Our target was a DUF6503 family protein from Bacteroidota, or possibly one domain of it. The site was a largely hydrophobic surface of strands, bordered by helices and loops.

The target sequence was: MMQKLLDPGLNYEYLGEASFNEREYHTIKITFNQIGDKPTDIYQIYLNKETLLVDRFLFTVADKGVMDTPLLMEIKYEEIEGKLIPSHRRYKKSSWDANVIDAPWIEVKWSDIRFNNDLTIEDLEKSQ

The starting binder was this nanobody: EVQLVESGGGLVQPGGSLRLSCAASGRTFGINPMGWFRQAPGQEREFVALILWNGGITDYSDSAKGRFTISRDNAKNTVYLQMNSLKPEDTGVYFCAALDILDIFTYYWGQGTQVTVSS

Predicted starting complex, target first:
Amino acid sequence: MMQKLLDPGLNYEYLGEASFNEREYHTIKITFNQIGDKPTDIYQIYLNKETLLVDRFLFTVADKGVMDTPLLMEIKYEEIEGKLIPSHRRYKKSSWDANVIDAPWIEVKWSDIRFNNDLTIEDLEKSQ
Amino acid sequence: EVQLVESGGGLVQPGGSLRLSCAASGRTFGINPMGWFRQAPGQEREFVALILWNGGITDYSDSAKGRFTISRDNAKNTVYLQMNSLKPEDTGVYFCAALDILDIFTYYWGQGTQVTVSS
Repeated sequence: MMQKLLDPGLNYEYLGEASFNEREYHTIKITFNQIGDKPTDIYQIYLNKETLLVDRFLFTVADKGVMDTPLLMEIKYEEIEGKLIPSHRRYKKSSWDANVIDAPWIEVKWSDIRFNNDLTIEDLEKSQ
Repeated sequence: EVQLVESGGGLVQPGGSLRLSCAASGRTFGINPMGWFRQAPGQEREFVALILWNGGITDYSDSAKGRFTISRDNAKNTVYLQMNSLKPEDTGVYFCAALDILDIFTYYWGQGTQVTVSS
């Protein structure tokens, strides 16, 4: 469950710097205030220090009980008509240090409903 | 509609100073990451400075460290870049950028402001 940035239900924590494959990142944890007794999602985004793009982030799927072992999303951007578009996305199981398991990546299809969380592809497309 | 509008560029002598402003409109960016990039003719756009939150975390390129200071005024929805000890190699178009943390795939750029450092 993700709310707009002006909503006091979001919490941000700076976790420091991280390095992956010669790229340097600022690491930001995003959590949500608890509503009732249901667990809420955790996001850990990696802000690329050179581009300021989020080309990877860790996330949970609280609705499906995926809380102890997050998923890592990787994002590739392409420039189309002067805009950067997140043209390719994939994910798989990971540690909170972004150490992925030895398994095939799961490609994110056009339908963003499969994640069914506060950071849907549909919501991102509408914000553009 | 989100817009970022840079201002404060101009012609300045080596060793001089300029202060760039980037006013954001269309939505409040108070906790969003914001930054400055620059591009010289024939060069790729390069990172200059980043500010997170209300100014608690900042980062700078090697060429900017010690000379440039990024700050933000969330009441005015504006980010600033104070540039001191300017050198000819700082010449270029300076772009403001913002990441919408709520829509982490959404990135905004301004139109840029020209900075020229020459004798």

Residues are numbered sequentially along each chain, without an antibody scheme. All the structures and effects on binding came from computational prediction, and none from laboratory measurement.

At the start, the binder's CDR1 and CDR2 loops lay against target residues including Y12, Y14, I28 and L47. Its framework touched the target loop around T51, while CDR3 reached that loop and the target's I30, I45 and F57. Each candidate put two swaps into the best binder so far, which I'll call the working design, and was judged against it.

We began with I57V and D59W in CDR2. I57 rested on target Y14, while D59 hydrogen-bonded to target H26 and formed a salt bridge with K49. This candidate ranked worse. V57 still touched Y14, and W59 lay against Y14 and H26, but the binder shifted. The added ring probably did not repay the lost polar bonds.

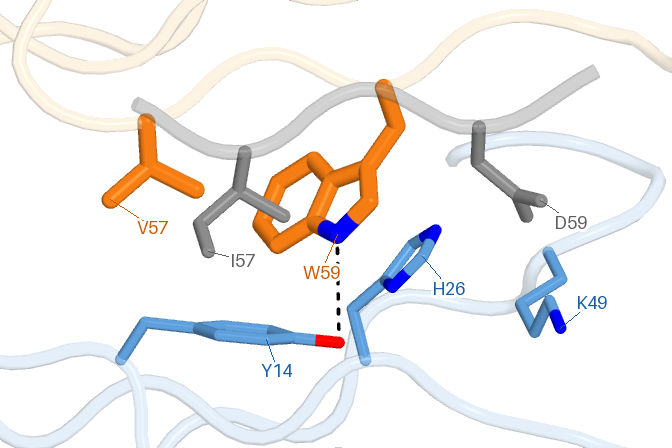
D59W and I57V are shown near target Y14, H26 and K49, with old side chains gray, new ones orange and target residues blue. In every panel, a dashed line is a polar contact in that particular model; the description keeps to bonds found in a majority of the models.

Next came L102V and Y107A in CDR3. L102 touched target L5, and Y107 lay on target L52 and L53 while hydrogen-bonding to the backbone of T51 and L52. Predicted affinity was lower. The binder could not be placed reliably, so I can only suggest that alanine was too small to hold that loop.

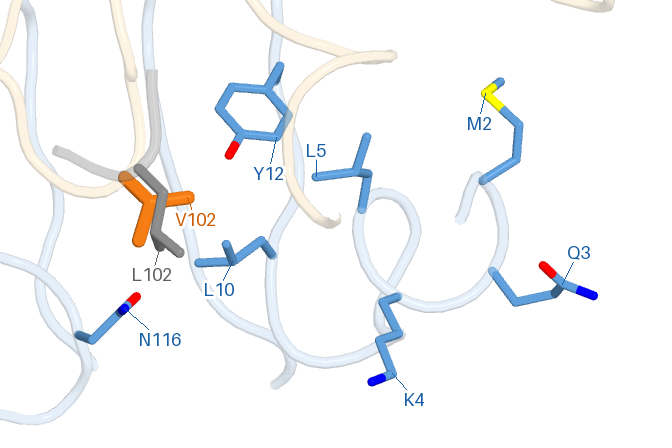
L102V is shown with target residues including M2, L5, L10 and Y12.

The third candidate combined T28Y, at a CDR1 position with no stable contact, and I104F, where CDR3 met target V54 and F57. It ranked about the same, and the starting design stayed. Y28 found no partner, while F104 moved to target R114 and F115 and its neighbours gained hydrogen bonds to target Y77 and L84. One set of contacts seemed to have been traded for a comparable one.

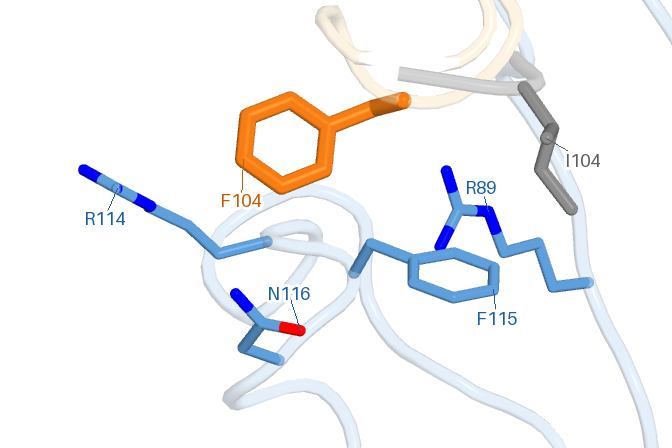
I104F is shown near target R114 and F115, with the old binder laid onto the new pose.

Then T106G, at a CDR3 position without a lasting contact, was paired with Y107A, which removed the ring lying on target L52 and L53. The pair was expected to hurt badly. No dependable binding arrangement emerged. Glycine may have loosened CDR3 just as it lost the tyrosine's support.

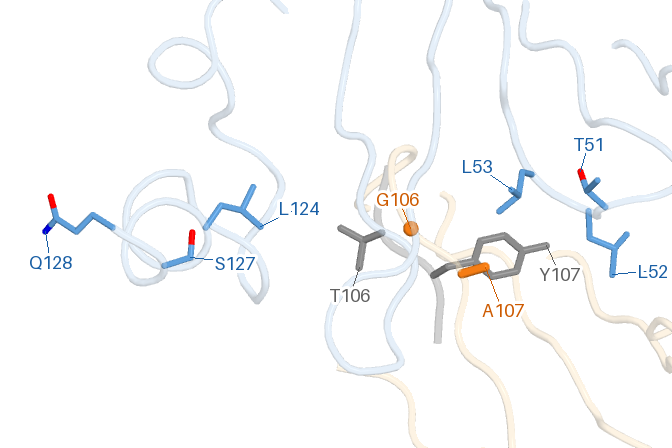
Y107A and T106G are shown with target residues including T51, L52 and L53.

T28I and D103H changed a CDR1 and a CDR3 residue, neither of which consistently met the target. Predicted affinity was essentially unchanged, and neither swap was kept. I28 stayed free and H103 only grazed target F115, while a shift took binder I101 off target I45. Both swapped positions appeared peripheral.

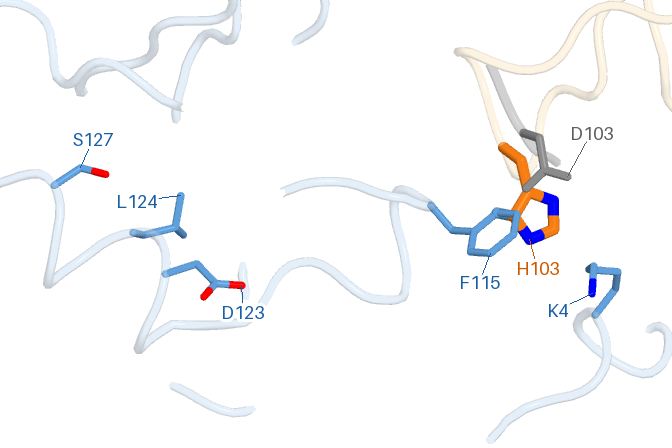
D103H is shown with target K4, F115, D123, L124 and S127.

The sixth candidate carried I31L, where CDR1 touched target Y12, and Y107D, at the tyrosine holding the target's T51 to L53 loop. It ranked far worse. Its placement was uncertain, but a short, charged aspartate would plausibly be a poor cover for the loop's leucines.

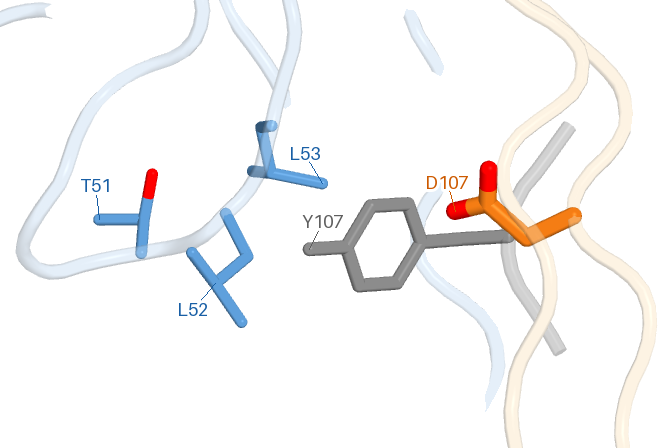
Y107D is shown beside target T51, L52 and L53.

I57M and Y107R followed, replacing the isoleucine on target Y14 and that same tyrosine. These swaps were expected to enhance affinity, and the candidate became the working design. M57 reached both Y14 and H26 on the target. R107 lay along target L52 and L53 and kept the hydrogen bond to the T51 backbone, although binder D59 lost its salt bridge. Arginine, like tyrosine, has a nonpolar stretch ending in a hydrogen-bond donor, which may have preserved the hold while methionine added reach.

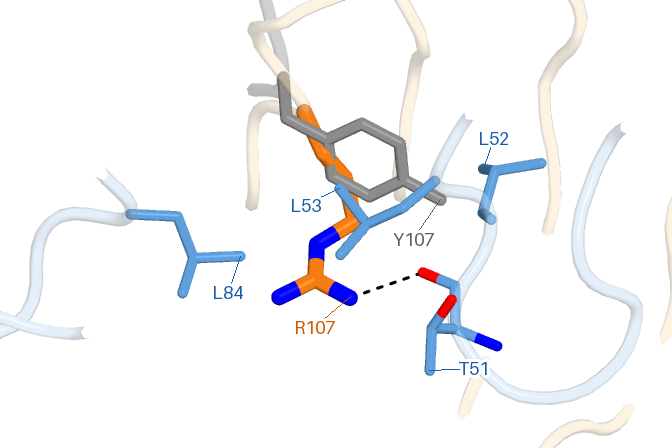
Y107R is shown with target T51, L52, L53 and L84.

On that background came M34V, at a CDR1 residue with no regular target partner, and R107D, at the arginine bonded to target T51. Predicted affinity was much lower. The model settled on no trustworthy complex. Aspartate at 107 had now fared badly alongside two different swaps, which made it the likelier cause.

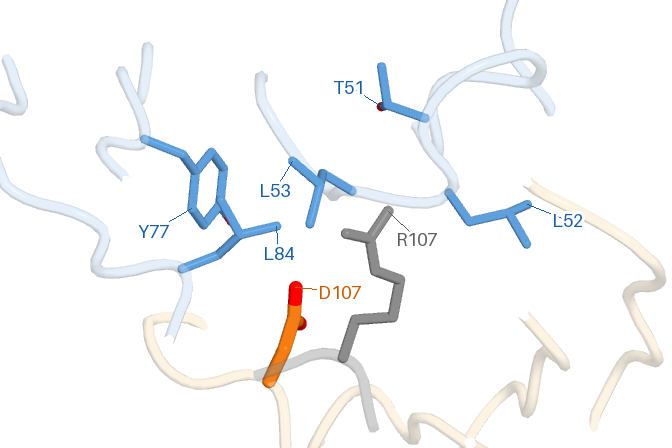
R107D is shown with target T51, L52, L53, Y77 and L84.

The ninth candidate made L50R in CDR2 and L102Q in CDR3. L50 had been touching target H26 and L47, and L102 target L5 and L6. The swaps were expected to reduce affinity sharply. R50 hydrogen-bonded to target H26 and the K49 backbone, while Q102 only brushed the nearby leucines and Y12. Burying a charge may have cost more than the new bonds returned, and the looser fit at 102 could have added to that.

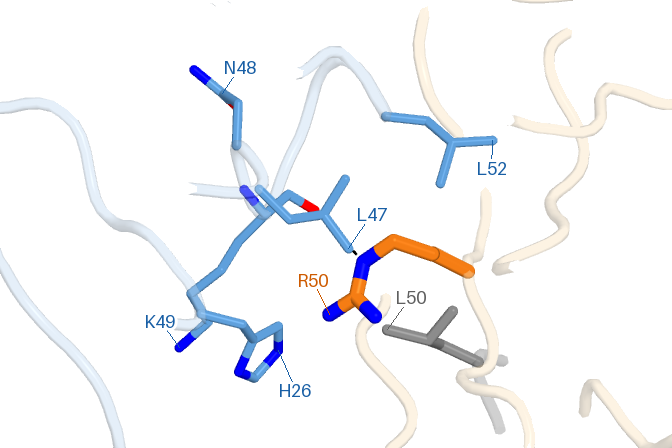
L50R is shown among target H26, L47, N48, K49 and L52.

L102K and D103N then changed the leucine on target L5 and L6 and its unengaged neighbour. This pair was expected to help and entered the working design. K102 formed a salt bridge with target D7 and leaned on L10, and binder I101 gained contact with target I28 and I45. N103 had no steady partner. Lysine probably suited a spot where an acid adjoined hydrophobic residues, though removing the negative charge at 103 may also have mattered.

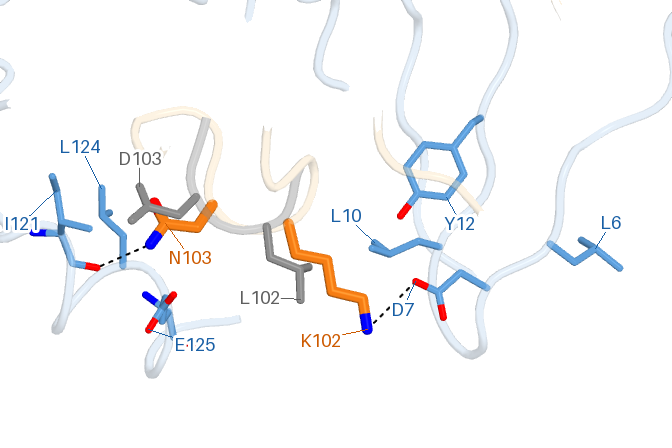
L102K and D103N are shown with target residues including L6, D7, L10 and Y12.

Next were L50I, at a leucine now touching target H26, and R107Y, which put tyrosine back where arginine held the T51 loop. The candidate ranked worse. I50 met target L52, and Y107 bonded to the backbone of that residue instead of T51. The binder shifted, taking its P33 off target L47. Either the branched isoleucine or the relocated bond could have disturbed the fit.

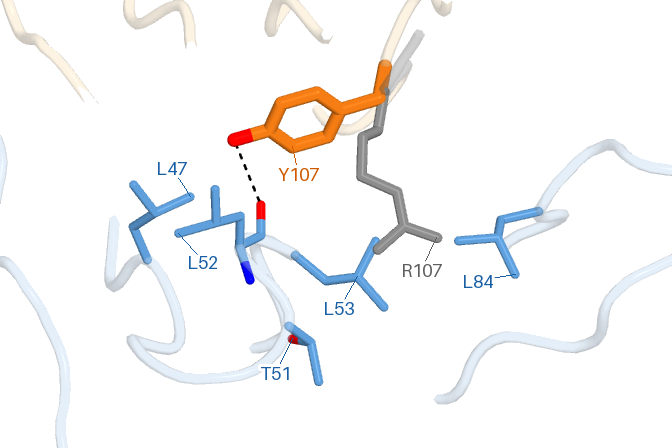
R107Y is shown with target L47, T51, L52, L53 and L84.

The twelfth candidate joined M57S, at the methionine spanning target Y14 and H26, with K102L, at the lysine paired with target D7. Predicted affinity came out lower. In a shifted complex, S57 reached only Y14, and L102 merely skimmed the target, with no salt bridge. Both swaps gave up contacts, so both may have contributed.

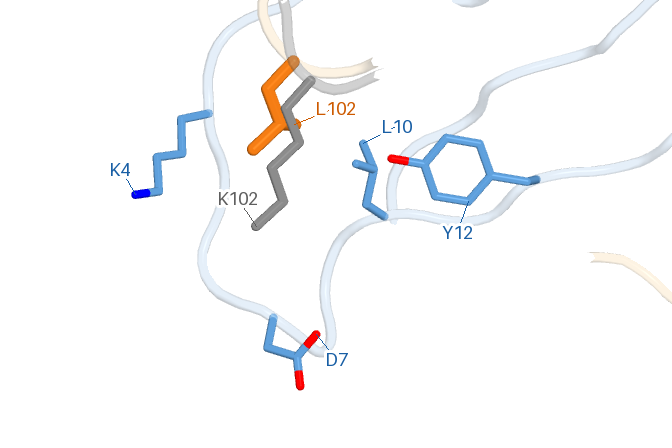
K102L is shown near target K4, D7, L10 and Y12.

A98V and D100M altered the start of CDR3, where A98 lightly touched target L52 and D100 had no persistent contact. They were expected to hurt. Neither new side chain engaged the target any further, and the binder moved, its I101 leaving target I28 and I45 as its F105 gained I45 and V54. Contacts at the swapped positions did not explain the result.

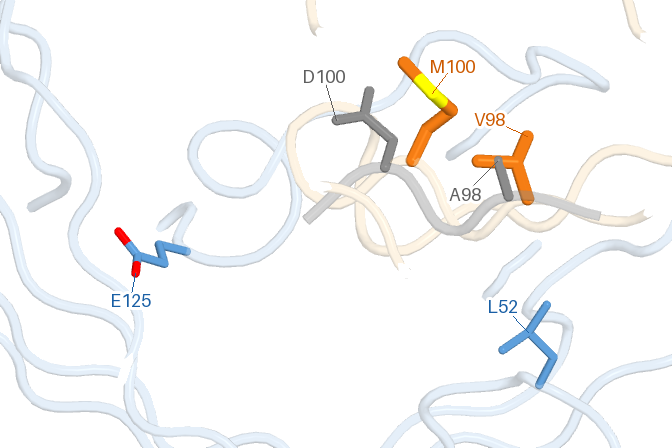
A98V and D100M are shown with target L52 and E125.

Then came I101V and R107L. I101 sat among target Y12, I28, I30 and I45, and R107 still bonded to the target's T51 backbone. The combination was expected to reduce affinity. L107 stayed on target L52 and L53 without that bond, V101 moved to target F115, and binder I104 left target V54 and F57. CDR3 seemed to have slipped out of its earlier fit.

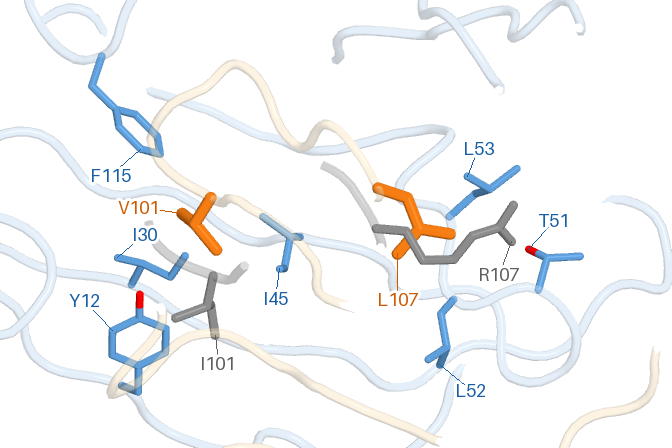
R107L and I101V are shown with target Y12, I30, I45, T51, L52, L53 and F115.

Another candidate paired F29G, at a CDR1 residue with no stable target contact, with I101V, again trimming the isoleucine among target Y12, I28, I30 and I45. It ranked better and became the working design. V101 held Y12 and I30, and G29 just grazed target L10. As the binder resettled, its N32 replaced I31 on Y12 and its L99 reached target L47. Glycine may have freed CDR1 to adjust. Since I101V appeared in both a gain and a loss, its own effect remained unclear.

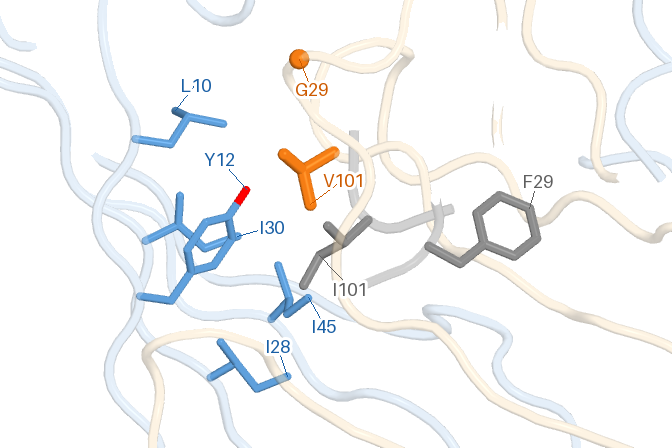
I101V and F29G are shown with target L10, Y12, I28, I30 and I45.

A98M and R107L changed the alanine that brushed target L52 and the arginine bonded to target T51. Here predicted affinity was lower. M98 found no lasting partner, L107 kept only nonpolar contact with the loop, and a shift pulled binder P33 and L99 off target L47. This second setback with leucine suggested that hydrophobic contact alone was not enough at 107.

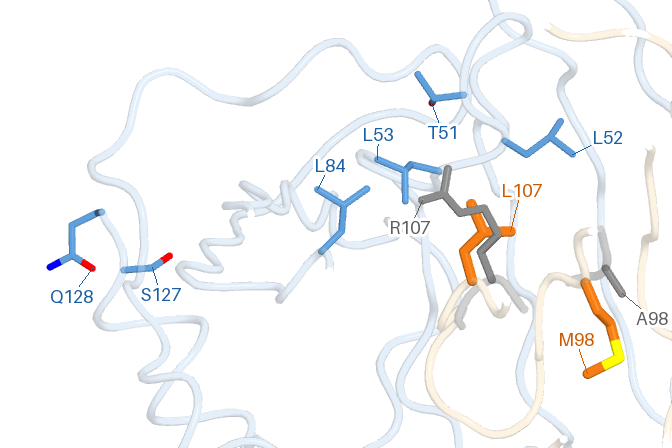
R107L and A98M are shown with target residues including T51, L52, L53 and L84.

The best design overall was therefore the fifteenth candidate, carrying F29G, I57M, I101V, L102K, D103N and Y107R. It ranked far better than the start, and its interface was predicted with confidence.

Its sequence was: EVQLVESGGGLVQPGGSLRLSCAASGRTGGINPMGWFRQAPGQEREFVALILWNGGMTDYSDSAKGRFTISRDNAKNTVYLQMNSLKPEDTGVYFCAALDVKNIFTRYWGQGTQVTVSS

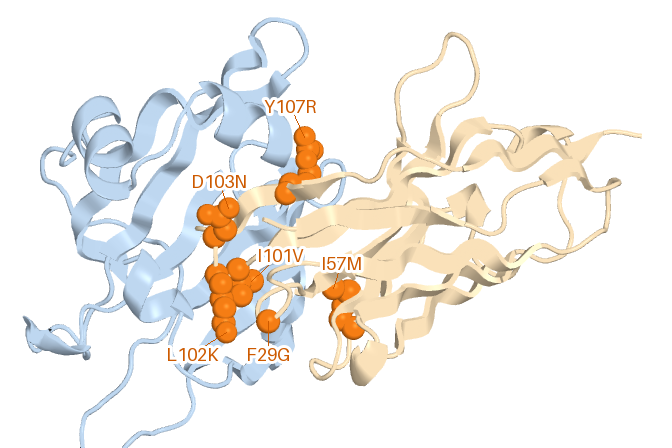
The whole final complex is shown with the target pale blue, the binder pale orange and side chains that differ from the start as orange spheres.

So what did this target want from a binder? The predictions favored hydrophobic cover for its strands. Binder P33 and L99 lay on target L47, V101 on target Y12 and I30, and binder L52 on target Y12 and I28. Binder F105, which was never varied, met target Y43, I45, V54 and F57, while framework F37 rested on the T51 loop.

Around that core, they favored long side chains and well-placed polar groups: arginine at 107 to cover the loop's leucines and bond to its backbone, methionine at 57 to span target Y14 and H26, and aspartate at 59 to bond to H26. Lysine was favored at 102, although in the final model it lay on target L5, L6 and L10 without the salt bridge to D7.

The predictions went against alanine, leucine and especially aspartate at 107, shorter residues at 57, and arginine at 50 combined with glutamine at 102. Enlarging binder residues 28 or 98 brought no predicted gain. Because the swaps always came in pairs, each preference at a single position remained an inference.